The target is a DUF2835 domain-containing protein from Gammaproteobacteria.

Target sequence, possibly a single domain: MRDYILDLFITPEELLRYYSGEVVTVVARSRSGVTVRFAARHLRKHVTSSGIRGTFRLTTDDQNRFIALDSL

Starting antibody Fv, numbered sequentially along its heavy (H:) and light (L:) chains: VH: EVQLVESGGGLVRPGRSLRLSCTVSGFTFSDHEMSWVRQAPGKGLEWISFIRSKAYGYTKEYAASVKGRFTISRDDSKNIAYLQMNSLKTEDTAVYYCTRGLAIHVDEPYNTAMDVWGQGTTVTVSS VL: DIQMTQSPSSLSASVGDRVTITCRTSQDISKYLAWYQQKPGKAPKLLIFDAKILETGVPSRFSGSGSGTVFTLTISSLQPEDFAAYYCQQYKSTPYTFGQGTRLEIK

The two are predicted to dock like this:
Amino acid sequence: MRDYILDLFITPEELLRYYSGEVVTVVARSRSGVTVRFAARHLRKHVTSSGIRGTFRLTTDDQNRFIALDSL
Amino acid sequence: EVQLVESGGGLVRPGRSLRLSCTVSGFTFSDHEMSWVRQAPGKGLEWISFIRSKAYGYTKEYAASVKGRFTISRDDSKNIAYLQMNSLKTEDTAVYYCTRGLAIHVDEPYNTAMDVWGQGTTVTVSS
Amino acid sequence: DIQMTQSPSSLSASVGDRVTITCRTSQDISKYLAWYQQKPGKAPKLLIFDAKILETGVPSRFSGSGSGTVFTLTISSLQPEDFAAYYCQQYKSTPYTFGQGTRLEIK
Repeated sequence: MRDYILDLFITPEELLRYYSGEVVTVVARSRSGVTVRFAARHLRKHVTSSGIRGTFRLTTDDQNRFIALDSL
Repeated sequence: EVQLVESGGGLVRPGRSLRLSCTVSGFTFSDHEMSWVRQAPGKGLEWISFIRSKAYGYTKEYAASVKGRFTISRDDSKNIAYLQMNSLKTEDTAVYYCTRGLAIHVDEPYNTAMDVWGQGTTVTVSS
Repeated sequence: DIQMTQSPSSLSASVGDRVTITCRTSQDISKYLAWYQQKPGKAPKLLIFDAKILETGVPSRFSGSGSGTVFTLTISSLQPEDFAAYYCQQYKSTPYTFGQGTRLEIK
């Protein structure tokens, strides 16, 4: 199990690009300084009217497969 | 601090072989794709190969100019990437840079830019 | 292979100038373009990736734009340390390819 702590700040305008399929991946830098790329579909349950703003835990297995994206 | 240090360059005659090494520190080497990029004297940059991380089965790709002659490899236990260069030609004369892939990819491997570069090692192939 | 053509090949500019360098690609590469700076005798340094994302530690006077086949690097107010060679690079597909470079010289 691997965890990445991400501070995400995604505007409603940016989210529209994900929903339209224009942008299919999210690129974020973790608090440990590691840049992580993951599928934008994992943001869906975190969407608010103000976009996405907050701290999240991205969890993967040891083969970099997605497990969870949790709001902290 | 993240460091990549190339070694193994030198002067060799055409047809001979060299092995370049890239020793890394300051990051989890096994998580990152690694590339070699070369620059001939007074010329631009040419990507020559990458090797993906263990999570993606260490898959490799090569530029046509070196395919069949060069072999990229890595030893994650030693934090070293390698470029075995066989059947060297004068047009292989260049500074060779080791580079680190920018992102850790979740699920699918994605191609990426190169965020850390070594200082380079010089290979001169001449008779 | 995806061919990358930069323009101009060289230019002269003064400190404080706004500078734009263009990279054109032979195929649609979506956003998968990076910009690098290289000073004489040094390794390249990543400035921008995914066309528009500024790498950590890169001054905000650098910006990237474009998608598809036409991309630009803009320096909004040129500083003395910005005189260097600049390269675009696509990573949509292998082999990764670079533009031929743009030499930015002091006027």

All structures and binding outcomes described here are computational predictions rather than experimental measurements.

The predicted grip of the L:Lys31→Ile variant on the target tightens greatly relative to the starting design. In CDR-L1, the lysine only grazes target Thr25, whereas isoleucine rests against Val23 (target residues carry no prefix). A branched hydrocarbon probably suits this nonpolar spot better than a flexible, charged side chain. Although L:Lys52 now lies near the like-charged Arg17, the variant becomes the reference, the design on which further substitutions are made and judged.

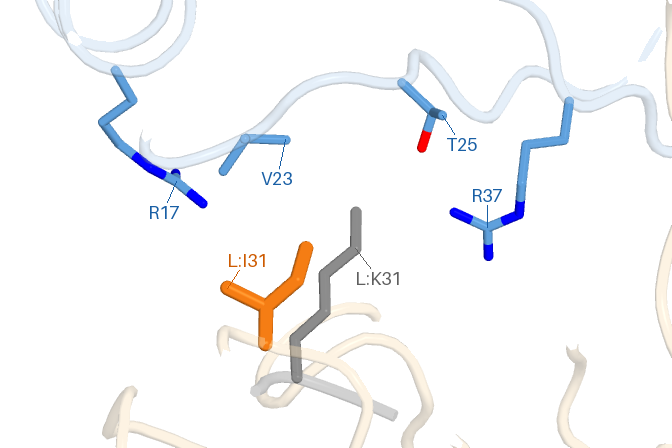
L:Lys31→Ile, with the old side chain in gray, the new one in orange, and target Arg17, Val23, Thr25 and Arg37 in blue. Only one of the repeated predictions is pictured each time, with dashes for its possible hydrogen bonds; only those that persist from model to model count as bonds in the text.

When H:His105→Tyr, H:Asp107→Asn and H:Tyr110→Asn are tried together in CDR-H3, modelled binding drops sharply. H:Tyr105 gains a hydrogen bond to Arg37, and H:Asn107 preserves the bonds to the backbone of Asn64 and Phe66. However, H:Asn110 gives up the tyrosine's packing against Thr25 and Arg37, and L:Ile31 leaves Val23. The lost ring is a plausible cause, although the three effects cannot be separated.

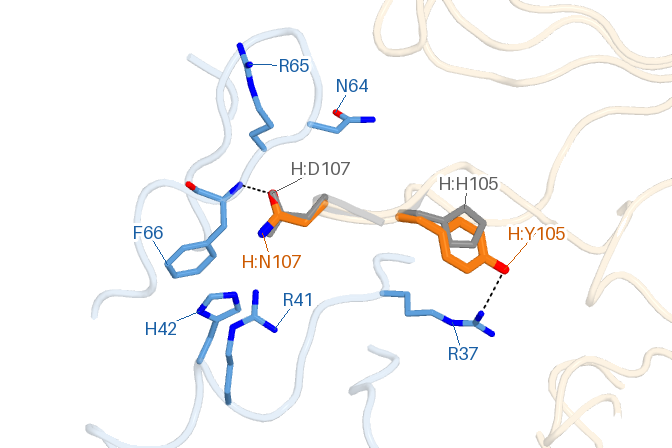
H:Asp107→Asn and H:His105→Tyr are shown with target Arg37, Asn64, Arg65 and Phe66.

The L:Lys52→Tyr variant is predicted to bind about as well as the reference. This CDR-L2 substitution replaces a positive charge near Arg17 with a ring that only brushes it. Relieving the repulsion apparently brings little net benefit, and lysine is retained.

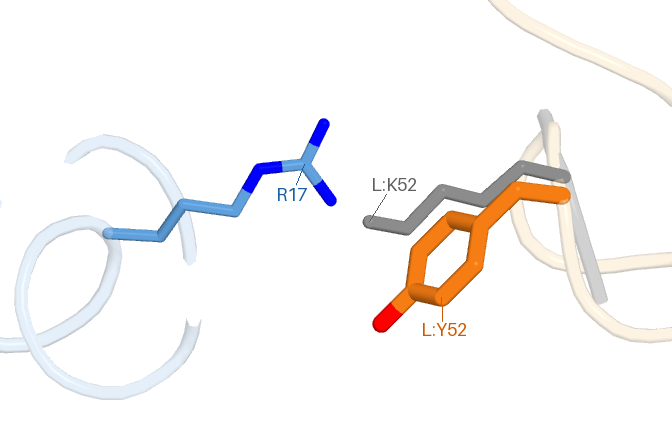
L:Lys52→Tyr is shown beside target Arg17.

With H:Ala103→Met, the computed association with the target seems to hold. The CDR-H3 alanine sits against Thr35, while the longer methionine reaches Val27 and Arg37, leaving H:Leu102 to cover Thr35. L:Ile31 meanwhile loses Val23, so gains and losses may cancel. The reference is unchanged.

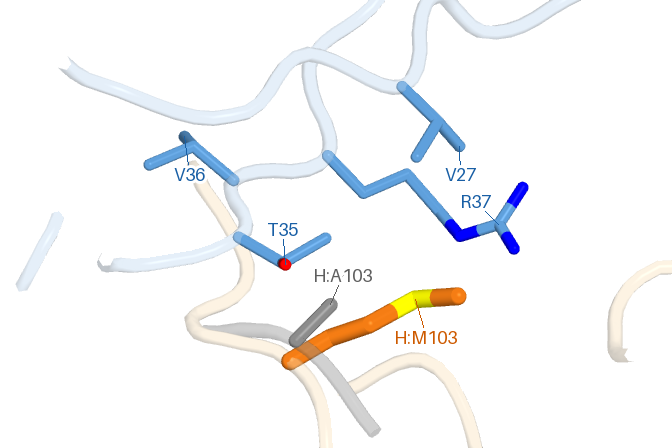
H:Ala103→Met is shown with target Val27, Thr35, Val36 and Arg37.

H:Tyr110→Ile is evaluated alone, and its predicted effect on binding is unfavorable. Tyrosine lies against both Thr25 and Arg37, but isoleucine scarcely reaches the arginine. H:His105 closes in on Arg37, and the contact between L:Ile31 and Val23 disappears. Hydrophobicity alone thus seems insufficient at H:110, where a broad aromatic ring can offer the arginine a flat surface.

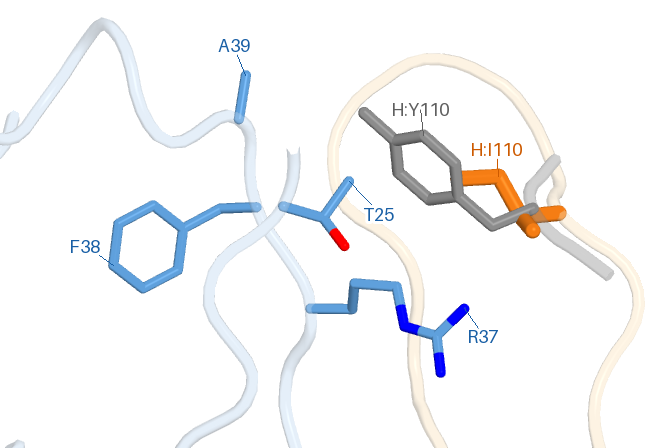
H:Tyr110→Ile is shown with target Thr25, Arg37, Phe38 and Ala39.

The predicted grip of the variant combining H:Ile104→Thr, L:Ile31→Asn and L:Thr56→Glu loosens severely. In the reference, H:Ile104 of CDR-H3 contacts Val34 and pairs its backbone with Thr35 and Arg37, L:Ile31 covers Val23, and L:Thr56 of CDR-L2 hydrogen-bonds to Arg29. Making both isoleucines polar could weaken the nonpolar contacts, but the variant cannot be placed reliably on the target, so its contacts offer no explanation.

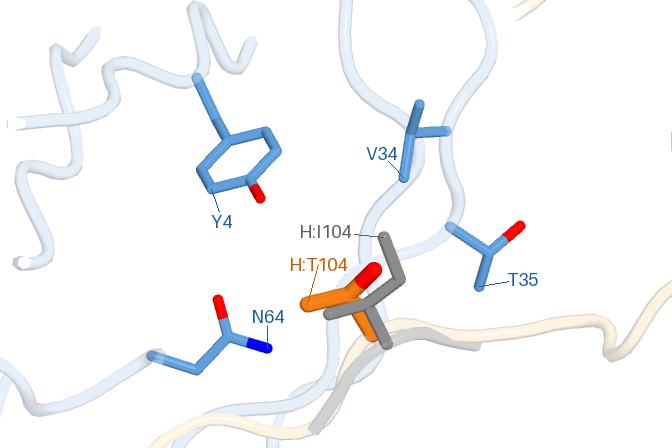
H:Ile104→Thr is shown with target Tyr4, Val34, Thr35 and Asn64.

When H:His32→Tyr is tried, modelled binding rises. The CDR-H1 histidine has no persistent contact with the target, whereas the longer tyrosine just reaches Val34. Its ring may shield the edge of this nonpolar side chain, although so light a contact explains the gain only in part. This variant becomes the reference.

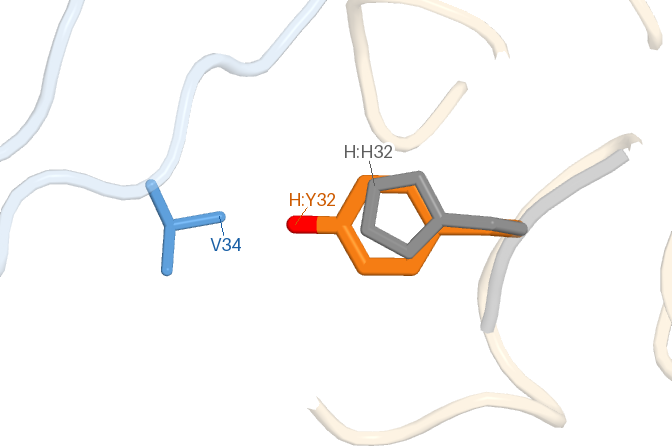
H:His32→Tyr is shown beside target Val34.

The H:Tyr32→Glu variant is predicted to bind far worse. Glutamate loses the touch on Val34, H:Ala55 separates from Asn64, and a salt bridge that the reference now makes between L:Lys52 and Glu14 breaks. A carboxylate is probably a poor neighbor for valine, and the distant losses suggest that the whole Fv shifts. Tyrosine stays.

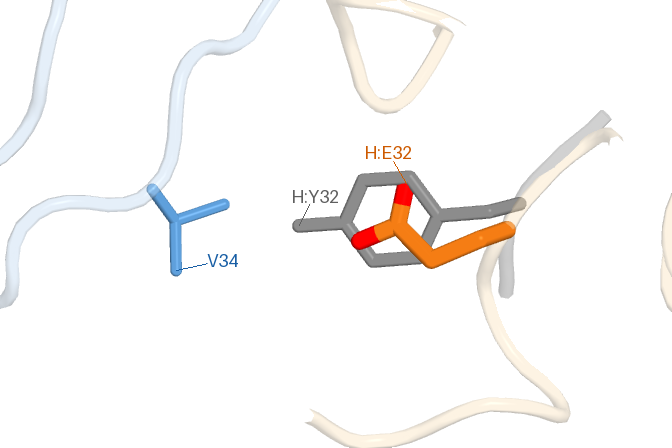
H:Tyr32→Glu is shown beside target Val34.

With H:Tyr32→Val, H:Val106→Phe and L:Tyr32→Thr, the computed association seems to deteriorate greatly. Both smaller replacements lose their tyrosine's light contacts, with Val34 for the heavy chain and with Val23, Val24, Thr25 and Arg37 for the light chain. In CDR-H3, H:Val106 nestles among Arg37, Phe38, Thr60 and Phe66. Phenylalanine keeps the backbone bond to Arg37 but lies against Tyr4, Val36, Leu58, Thr60 and Asn64. It may be too large for the valine's site, though no single substitution can be blamed.

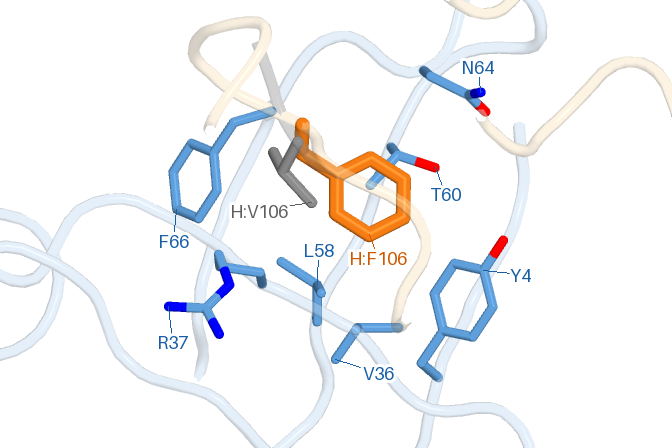
H:Val106→Phe is shown with target Tyr4, Val36, Arg37, Leu58, Thr60, Asn64 and Phe66.

L:Ile53→Leu is evaluated next, and the prediction is neutral. The CDR-L2 isoleucine skims Val27 and Arg29, and leucine skims only Val27. Side-chain branching probably matters little at such a loose contact, and the substitution is not carried forward.

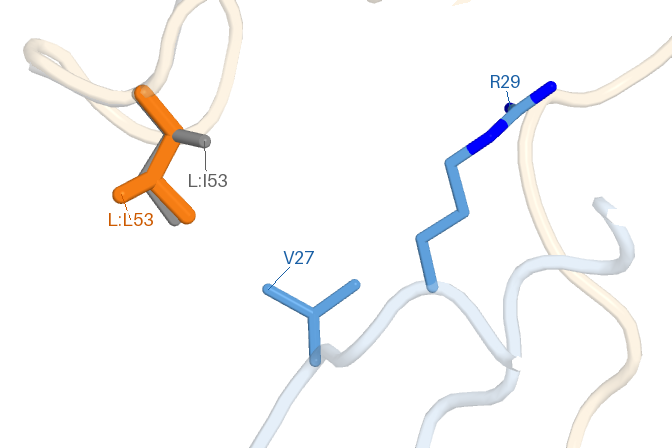
L:Ile53→Leu is shown with target Val27 and Arg29.

The modelled grip of the L:Tyr32→Phe variant neither tightens nor loosens. The CDR-L1 ring remains in light contact with Thr25 and Arg37 but no longer reaches Val23 or Val24, and H:Ala103 loses contact with Val36. The hydroxyl therefore appears dispensable, although the reference keeps it.

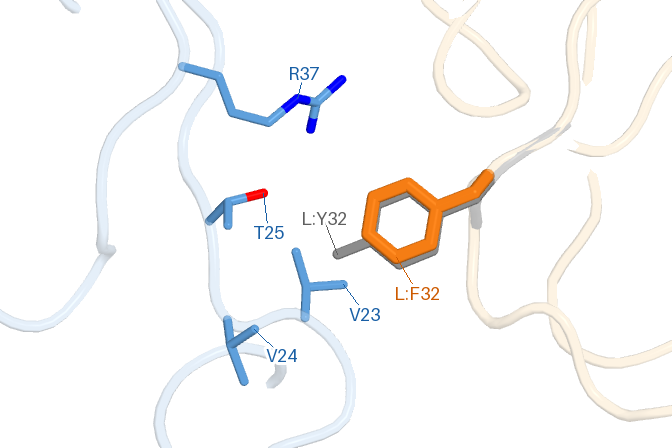
L:Tyr32→Phe is shown with target Val23, Val24, Thr25 and Arg37.

When H:Asp107→Phe is tried, predicted binding falls steeply. Aspartate ties CDR-H3 to the backbone of Asn64 and Phe66 through hydrogen bonds. Phenylalanine makes neither bond and merely brushes Arg41 and Asn64, while H:Ala55 also loses Asn64. Because asparagine preserved these bonds earlier, they seem to require a small polar side chain, though whether binding also needs the charge is unresolved.

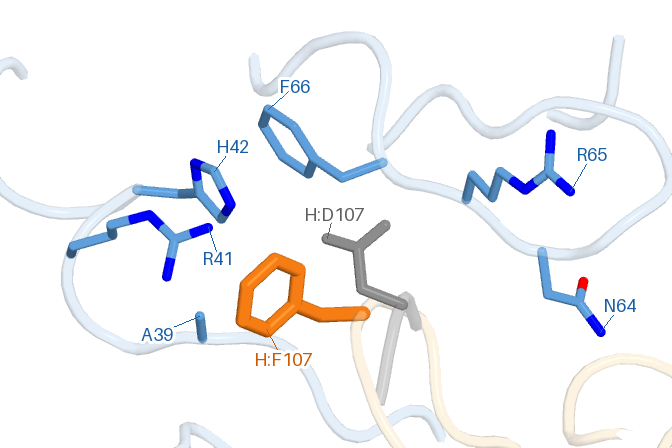
H:Asp107→Phe is shown with target Arg41, His42, Asn64 and Phe66.

The variant carrying H:Tyr56→His, H:Leu102→Asn and H:His105→Asn is predicted to bind better. In CDR-H2, histidine gives up the tyrosine's faint contact with Asn64. The CDR-H3 asparagines keep the marginal contacts of their predecessors, H:102 with Thr35 and H:105 with Arg37 and Asn64. Elsewhere, H:Asp31 gains a hydrogen bond to Asn64, while H:Ala55 leaves that residue and H:Ala103 leaves Val36. A polar partner may suit the amide of Asn64 better, but the contacts do not reveal which substitution helps. All three enter the reference.

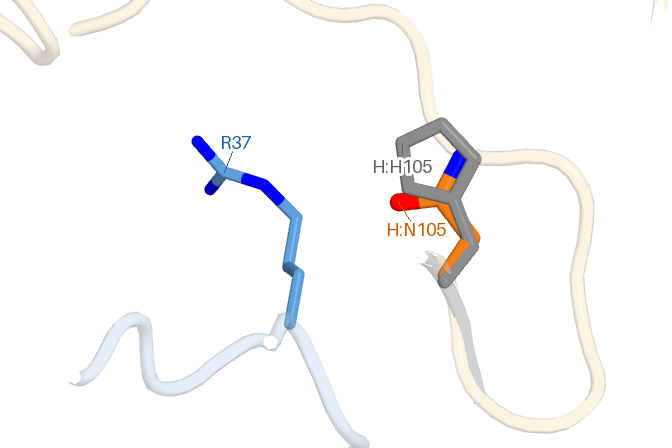
H:His105→Asn is shown beside target Arg37.

With H:Tyr32→His, H:Tyr110→Val and L:Asp50→Ser, the modelled association seems to weaken drastically. The first reverses an earlier gain and loses Val34. The second keeps contact with Arg37 but not Thr25, and the third exchanges a CDR-L2 salt bridge to Arg37 for a glancing contact with Val27. Each loss may contribute, and new contacts, including a hydrogen bond from H:Asn105 to Arg37, do not compensate.

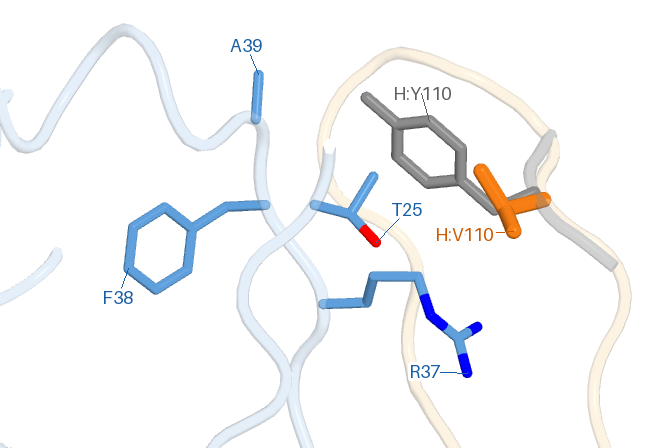
H:Tyr110→Val is shown with target Thr25, Arg37, Phe38 and Ala39.

L:Tyr91→Ile is evaluated in CDR-L3, and its computed effect on binding is neutral. Neither side chain engages the target consistently, which probably explains the tolerance. An added contact between H:Ile104 and Asn64 brings no evident benefit, and tyrosine is retained.

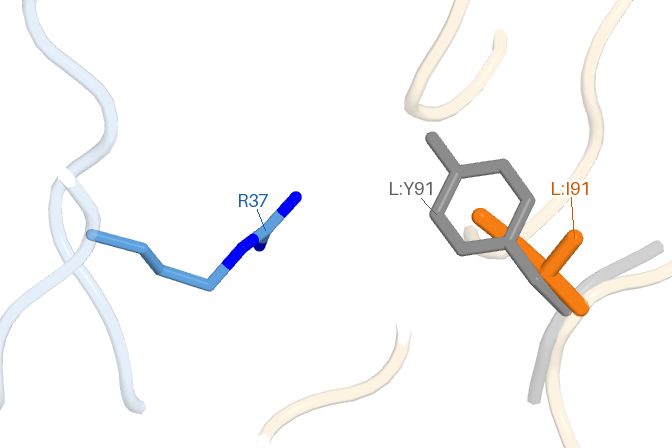
L:Tyr91→Ile is shown with target Arg37.

The best design overall therefore carries L:Lys31→Ile, H:His32→Tyr, H:Tyr56→His, H:Leu102→Asn and H:His105→Asn. It is predicted to bind far better than the starting Fv, and its interface is modelled with confidence.

Final sequence: VH: EVQLVESGGGLVRPGRSLRLSCTVSGFTFSDYEMSWVRQAPGKGLEWISFIRSKAHGYTKEYAASVKGRFTISRDDSKNIAYLQMNSLKTEDTAVYYCTRGNAINVDEPYNTAMDVWGQGTTVTVSS VL: DIQMTQSPSSLSASVGDRVTITCRTSQDISIYLAWYQQKPGKAPKLLIFDAKILETGVPSRFSGSGSGTVFTLTISSLQPEDFAAYYCQQYKSTPYTFGQGTRLEIK

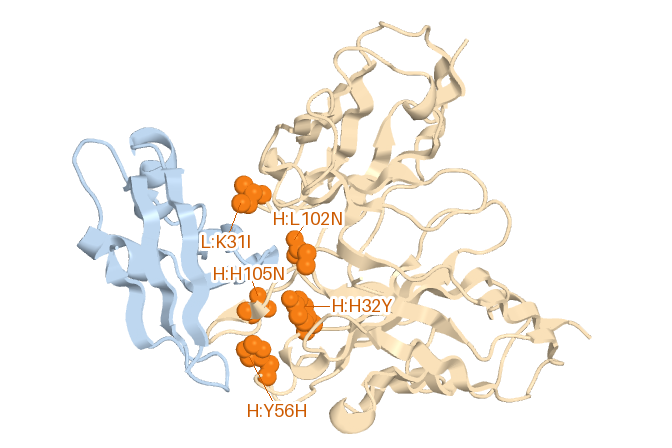
The final complex is shown with the target in pale blue, the binder in pale orange, and side chains that differ from the start as orange spheres.

Against this target, the predictions favor a CDR-H3 that pairs with the backbone of Thr35 and Arg37 through H:104 and H:106. Branched nonpolar side chains at these positions meet Val34 and the site around Phe38, Thr60 and Phe66, respectively. A small polar residue at H:107, here aspartate, secures the loop containing Asn64, while Arg37 is met by an aromatic ring at H:110 and a carboxylate at L:50. Around this core, the clearest predicted gains come from isoleucine at L:31, against Val23, and tyrosine at H:32, near Val34. Salt bridges from H:Asp31 to Arg2 and L:Lys52 to Glu14 line the rim, together with L:Phe49 on Val27 and L:Thr56 on Arg29.

The substitutions tried singly at L:32, L:52, L:53, L:91 and H:103 leave predicted binding about level. The predictions disfavor glutamate at H:32, a bulky nonpolar residue at H:107 and loss of the ring at H:110. Enlarging H:106, making H:104 and L:31 polar, and removing the charge at L:50 also warrant caution, although these changes are seen only in combination with others.